# Fitting an antibody to a charged winged-helix domain

A surface rich in lysine, arginine and acidic residues is a difficult thing to grip. Those side chains are comfortable in water, and a binder that covers them has to replace the hydrogen bonds it takes away. That was the problem posed by this target, an ArnR1-like winged helix-turn-helix domain-containing protein from Methanosarcinales.

Target sequence, possibly a single domain of the protein: MRDLIITSNRNYNGDILRKDRSRWEIVQDLLKVTKEEKKVKKTRIMQGAYLDWRNFQRYFVFLLEEGLIENCDSNCYEITKRGEELIRRLDQVDEILNRKV

Starting antibody Fv: VH: EVKLVESGGGLVKPGGSLKLSCAASGFKSDVQHTSWVRQTADKRLEWVASINFRDRSAYSGSVKGRFTISRDIARNILYLQMSSLRSEDTAMYYCARRAPVIGGLVYWGQGTLVTVSA VL: DVVVTQTPLSLPVSLGDQASISCRSSQSLEDDDGDTYLEWYLQKPGQSPKLLIYKVSNRFSGVPDRFSGSGSGTDFTLKISRVEAEDLGVYYCFQTLFHLPTFGGGTKLEIK

Backbone model:
């Protein structure tokens, strides 16, 4: 169970890559970037979470539709109370499943 | 006062390794949104690597696979582990941090010199 | 990936002259929301680079109004309306739209 997401990835130089992020890890990253930056531009959210445009667009639409983020004034975004609550719950899940020393 | 201070530079032979540090102080948060930027003798600037608060990292093609960016949150220190060094890596290495909203690199250290020479 | 080209490489001026520095990107620096991600930096002798302009035309705090940035798409210009001695140094443009951000080659502003 705790190893569900763990995969052995290899970049083109033969190094073992870190595991791919789960969908909820990506959501968590995007929400935390948005919360940290306050009134942040869309491109900066994508860059801060280290996502390519293709993956980013899908998650960004999801965040807006679920009311986890919202537009502020023109061309900026901020986290909602619902988004902050999701961060708290995902952090709790991480703590239970991914204890770190 | 907001401060970034690089250290760990020096003379190293090709193929060698070196670890740079960037100590941050006076920031409200840790070393997030901090990058390594280097400047060669001809004054060209090159972005080298960045790391975010979730330890996601990105590297320029010239260093990918040889350099590793990391951080110590508790001590508010950013690291650059350099391996398989080449003469082309000779440069002044800066750490630089973006300001929120503005997005530009507002905070820069004084730099630490790395010389790769036989 | 994205190449950013500055001209001229060296710009000798007299104090009080206007100076103009060009930056050209191999790809548009405008995102799909219409924001453009081009910055200008000045490095004075013996100092670290310092931010002058962000998002093409916005002066950073403390930057004199004799500095102005303009342009769109792939072509950008930094102008200094009346060069002062404190303006001497190397100017860099920097694109941050793409995930591998890139500096221009630099323009040395110097007294002739």
């Amino acid at each position: 169970m705790r190893d569900l997401i763990i995969t052995s990835n290899r970049n083109y130089n033969g190094d073992i890559l870190r595991k791919d992020r789960s969908r909820w890890e990506i959501v968590q990253d995007l929400l935390k970037v948005t919360k940290e930056e306050k009134k942040v531009k869309k491109t900066r959210i994508m860059q801060g979470a280290y996502l390519d445009w293709r993956n980013f667009q899908r998650y960004f639409v999801f965040l807006l539709e679920e009311g986890l983020i919202e537009n502020c004034d023109s061309n900026c975004y901020e986290i909602t109370k619902r988004g902050e609550e999701l961060i708290r719950r995902l952090d709790q899940v991480d703590e239970i499943l991914n204890r770190k020393v | 006062e907001v401060k970034l201070v690089e250290s760990g530079g020096g003379l190293v032979k090709p193929g060698g390794s070196l670890k740079l540090s960037c100590a941050a102080s006076g920031f409200k948060s840790d070393v997030q949104h901090t990058s390594w930027v280097r400047q060669t003798a001809d004054k060209r600037l090159e972005w080298v690597a960045s790391i975010n608060f979730r330890d996601r990292s990105a590297y320029s093609g010239s260093v990918k696979g040889r350099f590793t960016i990391s951080r110590d949150i508790a001590r508010n220190i950013l690291y650059l582990q350099m391996s398989s060094l080449r003469s082309e890596d000779t440069a002044m290495y800066y750490c630089a941090r973006r300001a929120p909203v503005i997005g530009g690199l507002v905070y820069w250290g004084q730099g630490t010199l790395v010389t790769v020479s036989a | 990936d994205v190449v950013v080209t500055q001209t001229p490489l060296s710009l000798p001026v007299s104090l009080g002259d206007q100076a103009s520095i060009s930056c050209r990107s191999s790809q548009s620096l405008e995102d799909d929301d219409g924001d453009t991600y081009l910055e200008w930096y000045l490095q004075k002798p013996g100092q670290s680079p310092k931010l002058l302009i962000y998002k093409v035309s916005n002066r950073f705090s403390g930057v004199p109004d004799r500095f102005s940035g303009s342009g769109s798409g792939t072509d950008f210009t930094l102008k200094i309306s009346r060069v002062e001695a404190e303006d001497l140094g190397v100017y860099y443009c920097f694109q941050t739209l793409f995930h591998l951000p890139t500096f221009g080659g630099g323009t040395k502003l110097e007294i002739k």

HC and LC denote the binder's heavy and light chains, each numbered sequentially rather than by an antibody scheme. Every structure and outcome here came from computation, not from a lab measurement.

A script chose the swaps, and each candidate was built on the best design so far, called the baseline. The first baseline was the starting Fv, which could not be placed on the target with confidence.

## 1. HC F53Y/R54H and LC E39S

Given HC F53Y/R54H and LC E39S, the binder was predicted to bind worse than the baseline. The swaps added a hydroxyl and shortened a basic side chain in CDR-H2, and removed an acid from CDR-L1. Neither design had a reliable binding position, so contacts could not explain the drop.

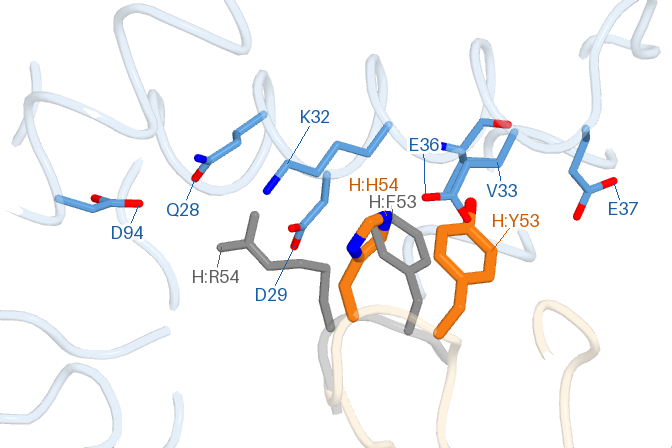
HC F53Y/R54H near target Asp29, Lys32 and Glu36, with old side chains gray, new ones orange and target residues blue. In every panel, a dashed line is a polar contact in that particular model; the discussion ignores those that don't recur across predictions.

## 2. HC S50F

The binder bearing HC S50F underperformed the baseline in the prediction. A bulky ring replaced a small hydroxyl side chain in CDR-H2. Such a change can crowd neighboring residues, but the pose remained too uncertain to show whether it did.

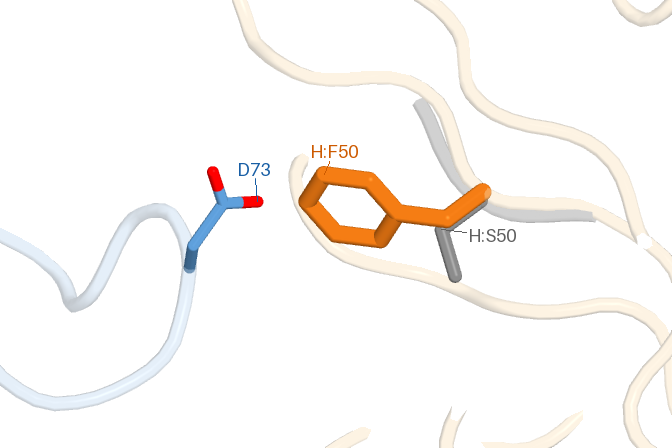
HC S50F with target Asp73, the old binder overlaid on the new pose.

## 3. HC N52T/F53Y/G103K

The HC N52T/F53Y/G103K variant's computed binding fell below the baseline's. Alongside the CDR-H2 changes, a long, positive lysine replaced a flexible glycine in CDR-H3. No dependable interface emerged, and no single swap could be blamed.

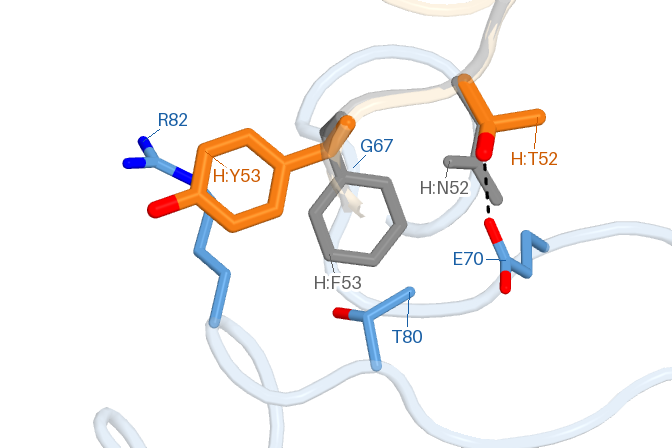
HC N52T/F53Y with target Glu70, Thr80 and Arg82, the old binder overlaid on the new pose.

## 4. LC D32Y

With LC D32Y, the binder was expected to bind less well. This swap traded a negative charge in CDR-L1 for an aromatic ring. Tyrosine often serves antibody interfaces well, but here it did not settle the binder's position, and the cause of the decline stayed unclear.

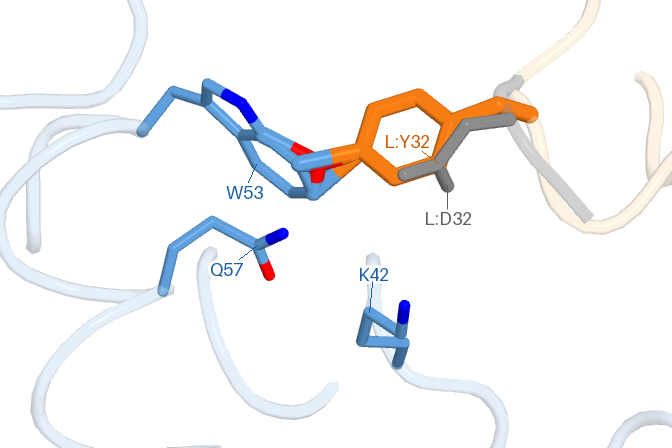
LC D32Y with target Lys42, Trp53 and Gln57.

## 5. HC R54Y/S57T and LC L97V

The binder carrying HC R54Y/S57T and LC L97V trailed the baseline in modelled binding. CDR-H2 lost a positive charge and gained a branched side chain, while a nonpolar residue in CDR-L3 shrank. Again there were no trustworthy contacts to interpret.

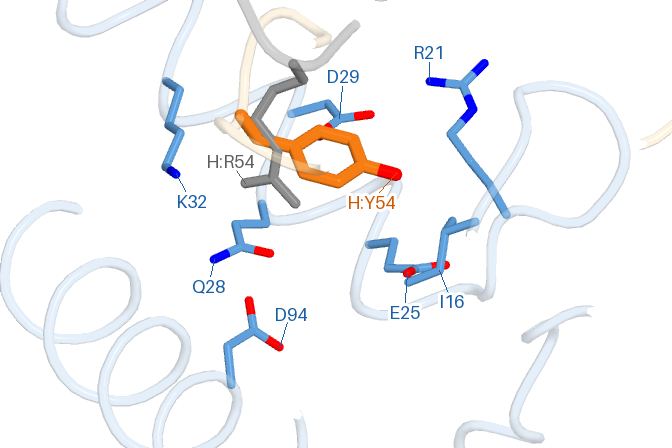
HC R54Y with target Glu25, Gln28, Asp29 and Lys32.

## 6. HC N52D

The HC N52D variant's predicted binding was weaker than the baseline's. Aspartate kept the shape of this CDR-H2 asparagine, but exchanged a hydrogen-bond donor for a negative charge. The pose was still unresolved, so the starting Fv remained the baseline without a structural explanation.

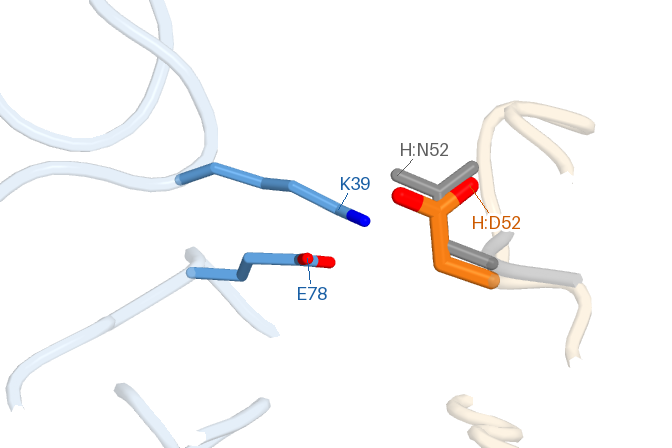
HC N52D with target Lys39 and Glu78, the old binder overlaid on the new pose.

## 7. LC H99Y

Given LC H99Y, the binder was predicted to bind better, and a credible pose appeared. The new CDR-L3 tyrosine lay against target Tyr50, Leu51 and Asp52. Its larger ring plausibly covered this partly nonpolar loop better than histidine could, while still offering a polar tip.

In this pose, CDR-H2 met the target helix carrying Asp29 and Lys32, and CDR-L1 reached target Lys42 and Thr43. This candidate became the baseline.

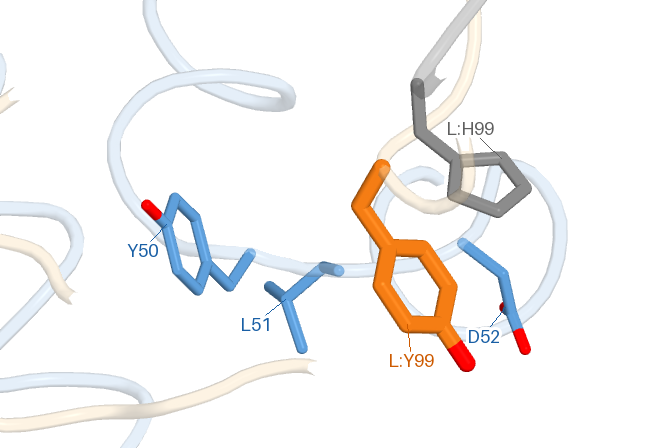
LC H99Y with target Tyr50, Leu51 and Asp52.

## 8. HC F53L

The binder bearing HC F53L underperformed the new baseline in the prediction. HC Phe53 had rested on target Lys32, Val33 and Glu36, a helical patch where the carbon stems of charged residues can extend a valine's nonpolar surface. With leucine the pose became uncertain, suggesting that a broad, flat ring suited the patch better than a smaller branched group.

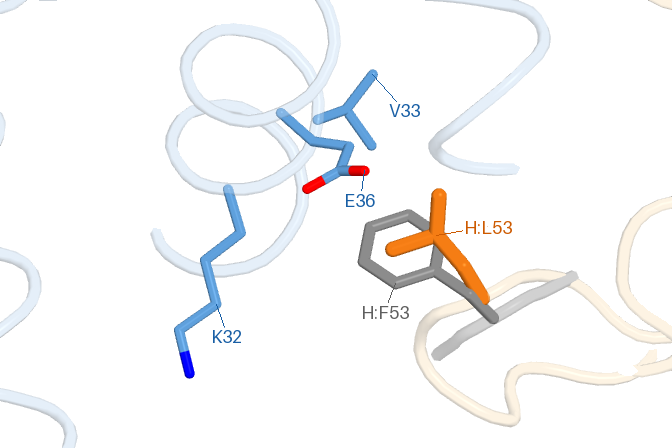
HC F53L with target Lys32, Val33 and Glu36.

## 9. HC Q32R/N52F/F53L

The HC Q32R/N52F/F53L variant's computed binding fell far below the baseline's, and the pose was no longer reliable. HC Gln32, in CDR-H1, had made no lasting contact. HC Asn52, however, had hydrogen-bonded to the backbone of target Gly48 and packed against target Tyr50.

Phenylalanine could not supply that bond, and the ring at HC 53 was gone too. Both losses may have contributed, though this candidate could not separate them from the added arginine.

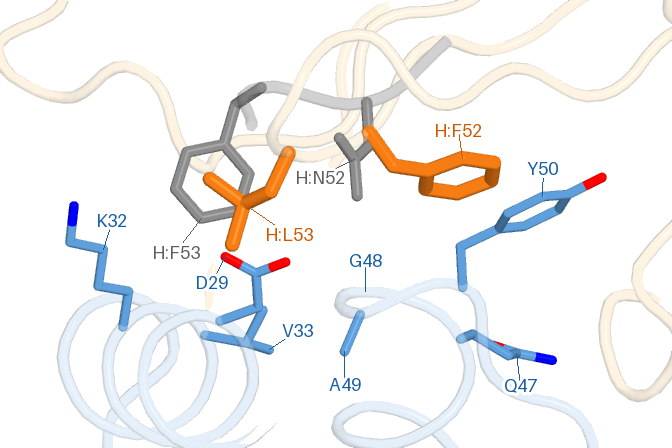
HC N52F/F53L with target Lys32, Val33, Gly48 and Tyr50.

## 10. HC V101A and LC D32S/L97G

With HC V101A and LC D32S/L97G, the binder was expected to bind much worse. LC Asp32 had formed a salt bridge with target Lys42 and leaned on target Trp53. LC Leu97 had used its backbone to hydrogen-bond with target Gln47, while HC Val101 only grazed target Arg44.

No clear pose survived. Serine could not replace the charge pairing, and glycine may have loosened CDR-L3, but neither swap was tested alone.

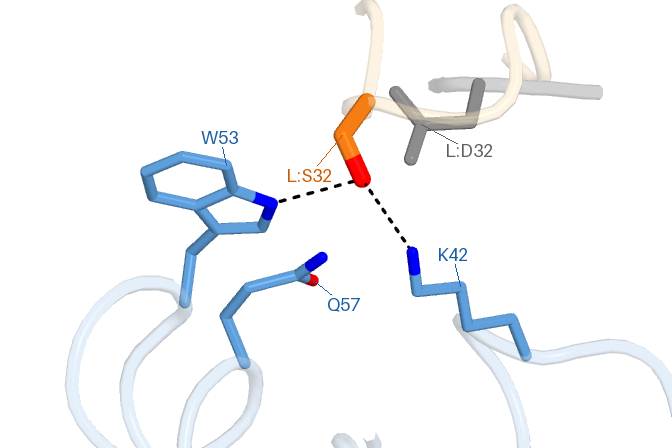
LC D32S with target Lys42, Trp53 and Gln57.

## 11. HC N52F

The binder bearing only HC N52F fell far short of the baseline in modelled binding. This isolated one swap from candidate 9, and it was enough to unsettle the pose. The likely reason was that asparagine's compact amide could donate a hydrogen bond to the target Gly48 backbone, whereas phenylalanine brought bulk and no donor. Aspartate also lacked that donor, although candidate 6 had tested it before there was a dependable pose.

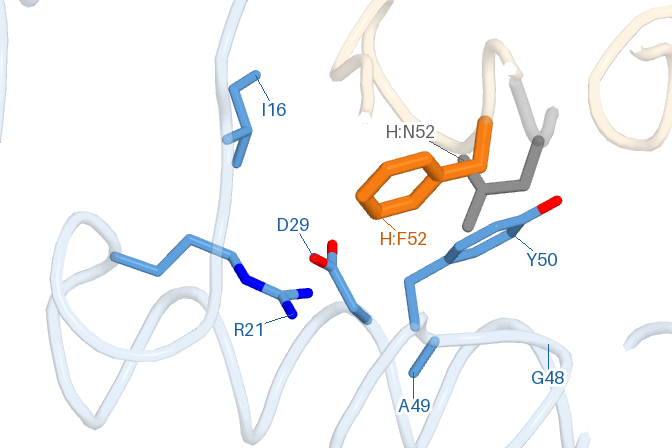
HC N52F with target Gly48, Ala49 and Tyr50.

## 12. HC S50H/R54K and LC Y37F

The HC S50H/R54K and LC Y37F variant's predicted binding was far weaker than the baseline's, with no convincing pose. HC Arg54 had made a salt bridge with target Asp29 and a hydrogen bond with target Gln28, despite lying near the positive target Lys32. LC Tyr37 had packed against target Thr43, and HC Ser50 had just brushed target Tyr50.

Lysine kept the charge but lacked arginine's spread of hydrogen-bond donors, which may have mattered. Histidine's extra bulk or the missing tyrosine hydroxyl could also have been responsible.

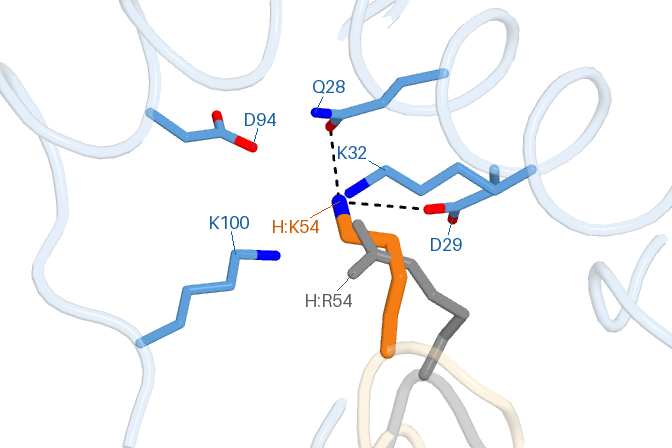
HC R54K with target Gln28, Asp29 and Lys32.

## 13. LC L97R

Given LC L97R, the binder was predicted to bind worse. The backbone hydrogen bond to target Gln47 persisted, as it needed no particular side chain. Elsewhere, LC Lys55 was no longer close to target Arg44, which should if anything have eased repulsion. The contacts therefore did not explain the decline.

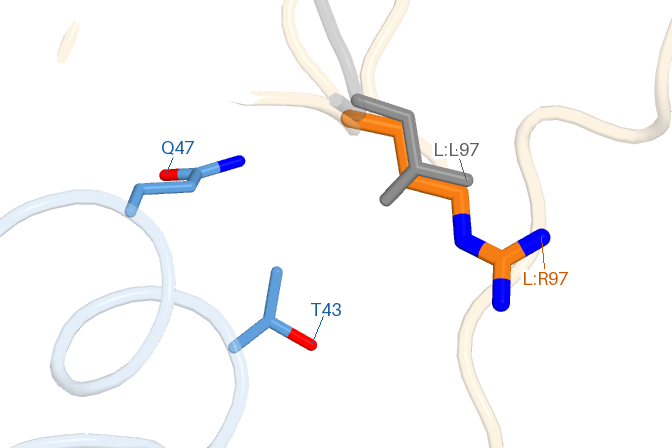
LC L97R with target Thr43 and Gln47.

## 14. HC F53R

The binder bearing HC F53R underperformed the baseline by a wide margin in the prediction, and its pose became doubtful. Arginine might in principle have paired with target Glu36, but it removed the ring covering target Val33 and risked repelling target Lys32. Together with the leucine result, this suggested that both shape and nonpolar character counted here.

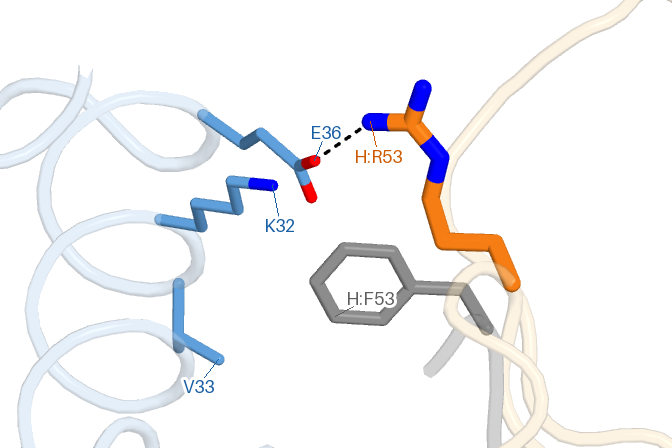
HC F53R with target Lys32, Val33 and Glu36.

## 15. HC R56L

The HC R56L variant's computed binding was poorer than the baseline's. This CDR-H2 arginine had been in a mixed environment, forming a salt bridge with target Asp29 while pressing against the like-charged target Arg21. Leucine removed both charge interactions and packed against target Lys19, Arg21 and Tyr50.

The pose shifted, bringing HC Arg98 close to target Arg44 and taking HC Ala58 off target Tyr50. Leucine may have fallen short because it offered this polar loop no side-chain hydrogen bond in return for the lost salt bridge.

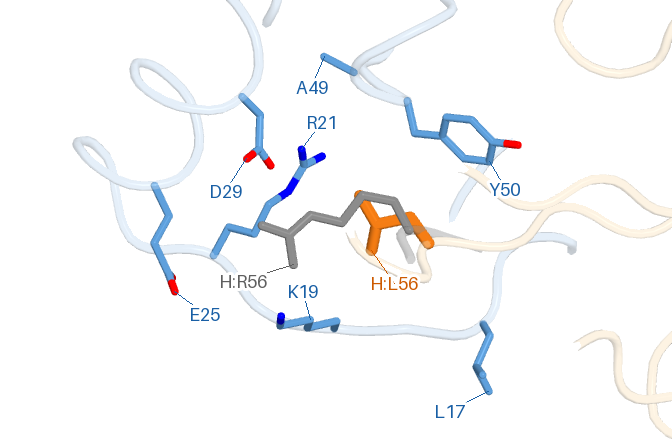
HC R56L with target Lys19, Arg21, Asp29 and Tyr50.

## 16. HC S50T/R56Q/Y59S

With HC S50T/R56Q/Y59S, the binder was predicted to bind far better. Like leucine, HC Gln56 gave up both the salt bridge and the repulsion. It packed against target Arg18, Arg21 and Tyr50, but also hydrogen-bonded to the target Lys19 backbone. A neutral amide plausibly suited this basic loop.

HC Tyr59 had had no consistent partner, whereas HC Ser59 formed a backbone-to-backbone hydrogen bond with Asp15 in a target strand. HC Thr50, like serine, only skimmed target Tyr50.

The pose shifted again. CDR-H1 gained a hydrogen bond from HC Ser29 to target Glu36, and HC Val31 met target Lys32 and Val33. HC Ile51 lost its backbone bond to target Tyr50, while HC Arg54 escaped its like-charge contact with target Lys32. No swap could take sole credit, and all were kept.

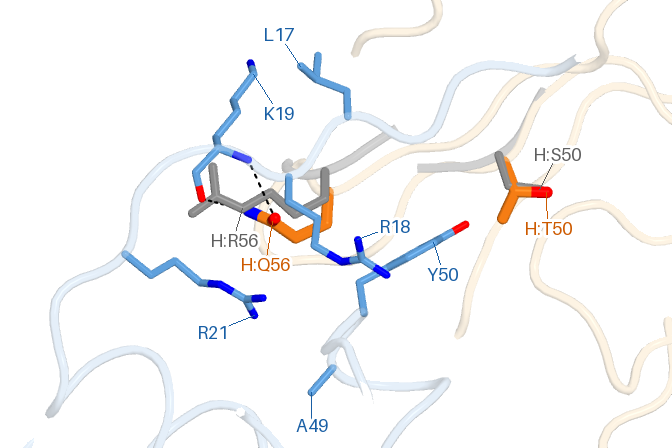
HC S50T/R56Q with target Arg18, Lys19, Arg21 and Tyr50, the old binder overlaid on the new pose.

## What this target wanted from a binder

Candidate 16 was the best design overall, combining HC S50T/R56Q/Y59S with LC H99Y. Its predicted binding was far better than the starting Fv's, although the modelled interface was only moderately confident.

Final sequence: VH: EVKLVESGGGLVKPGGSLKLSCAASGFKSDVQHTSWVRQTADKRLEWVATINFRDQSASSGSVKGRFTISRDIARNILYLQMSSLRSEDTAMYYCARRAPVIGGLVYWGQGTLVTVSA VL: DVVVTQTPLSLPVSLGDQASISCRSSQSLEDDDGDTYLEWYLQKPGQSPKLLIYKVSNRFSGVPDRFSGSGSGTDFTLKISRVEAEDLGVYYCFQTLFYLPTFGGGTKLEIK

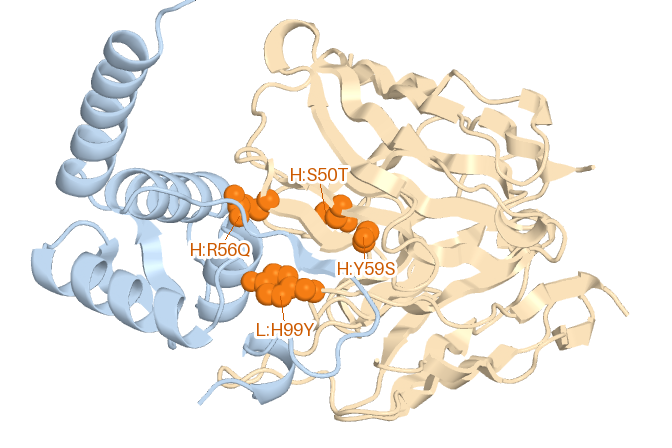
The final complex, with the target pale blue, the binder pale orange and side chains that differ from the start shown as orange spheres.

Around target Tyr50, the predictions favored tyrosine at LC 99 and a small amide at HC 52. In the final model, LC Tyr99 packed against target Ile16, Gln47 and Tyr50 and hydrogen-bonded to the backbones of target Met46 and Leu51. HC Asn52 held the target Gly48 backbone.

Along the neighboring target helix, they favored phenylalanine at HC 53, lying over Asp29, Lys32 and Val33. Beside it, HC Arg54 paired with target Glu25 and Asp29, though its value was never isolated.

The best design also placed a neutral, polar side chain at HC 56 and small hydroxyl residues at HC 50 and 59, with the backbones of HC 57 and 59 bonded to the target strand. CDR-L1 stayed acidic, with LC Asp35 pairing with target Lys41.

The predictions argued against bulk or negative charge at HC 52, leucine or arginine at HC 53, leucine at HC 56 and arginine at LC 97. Overall, they favored aromatic rings over the target's nonpolar patches and compact hydrogen-bond donors wherever its backbone lay exposed.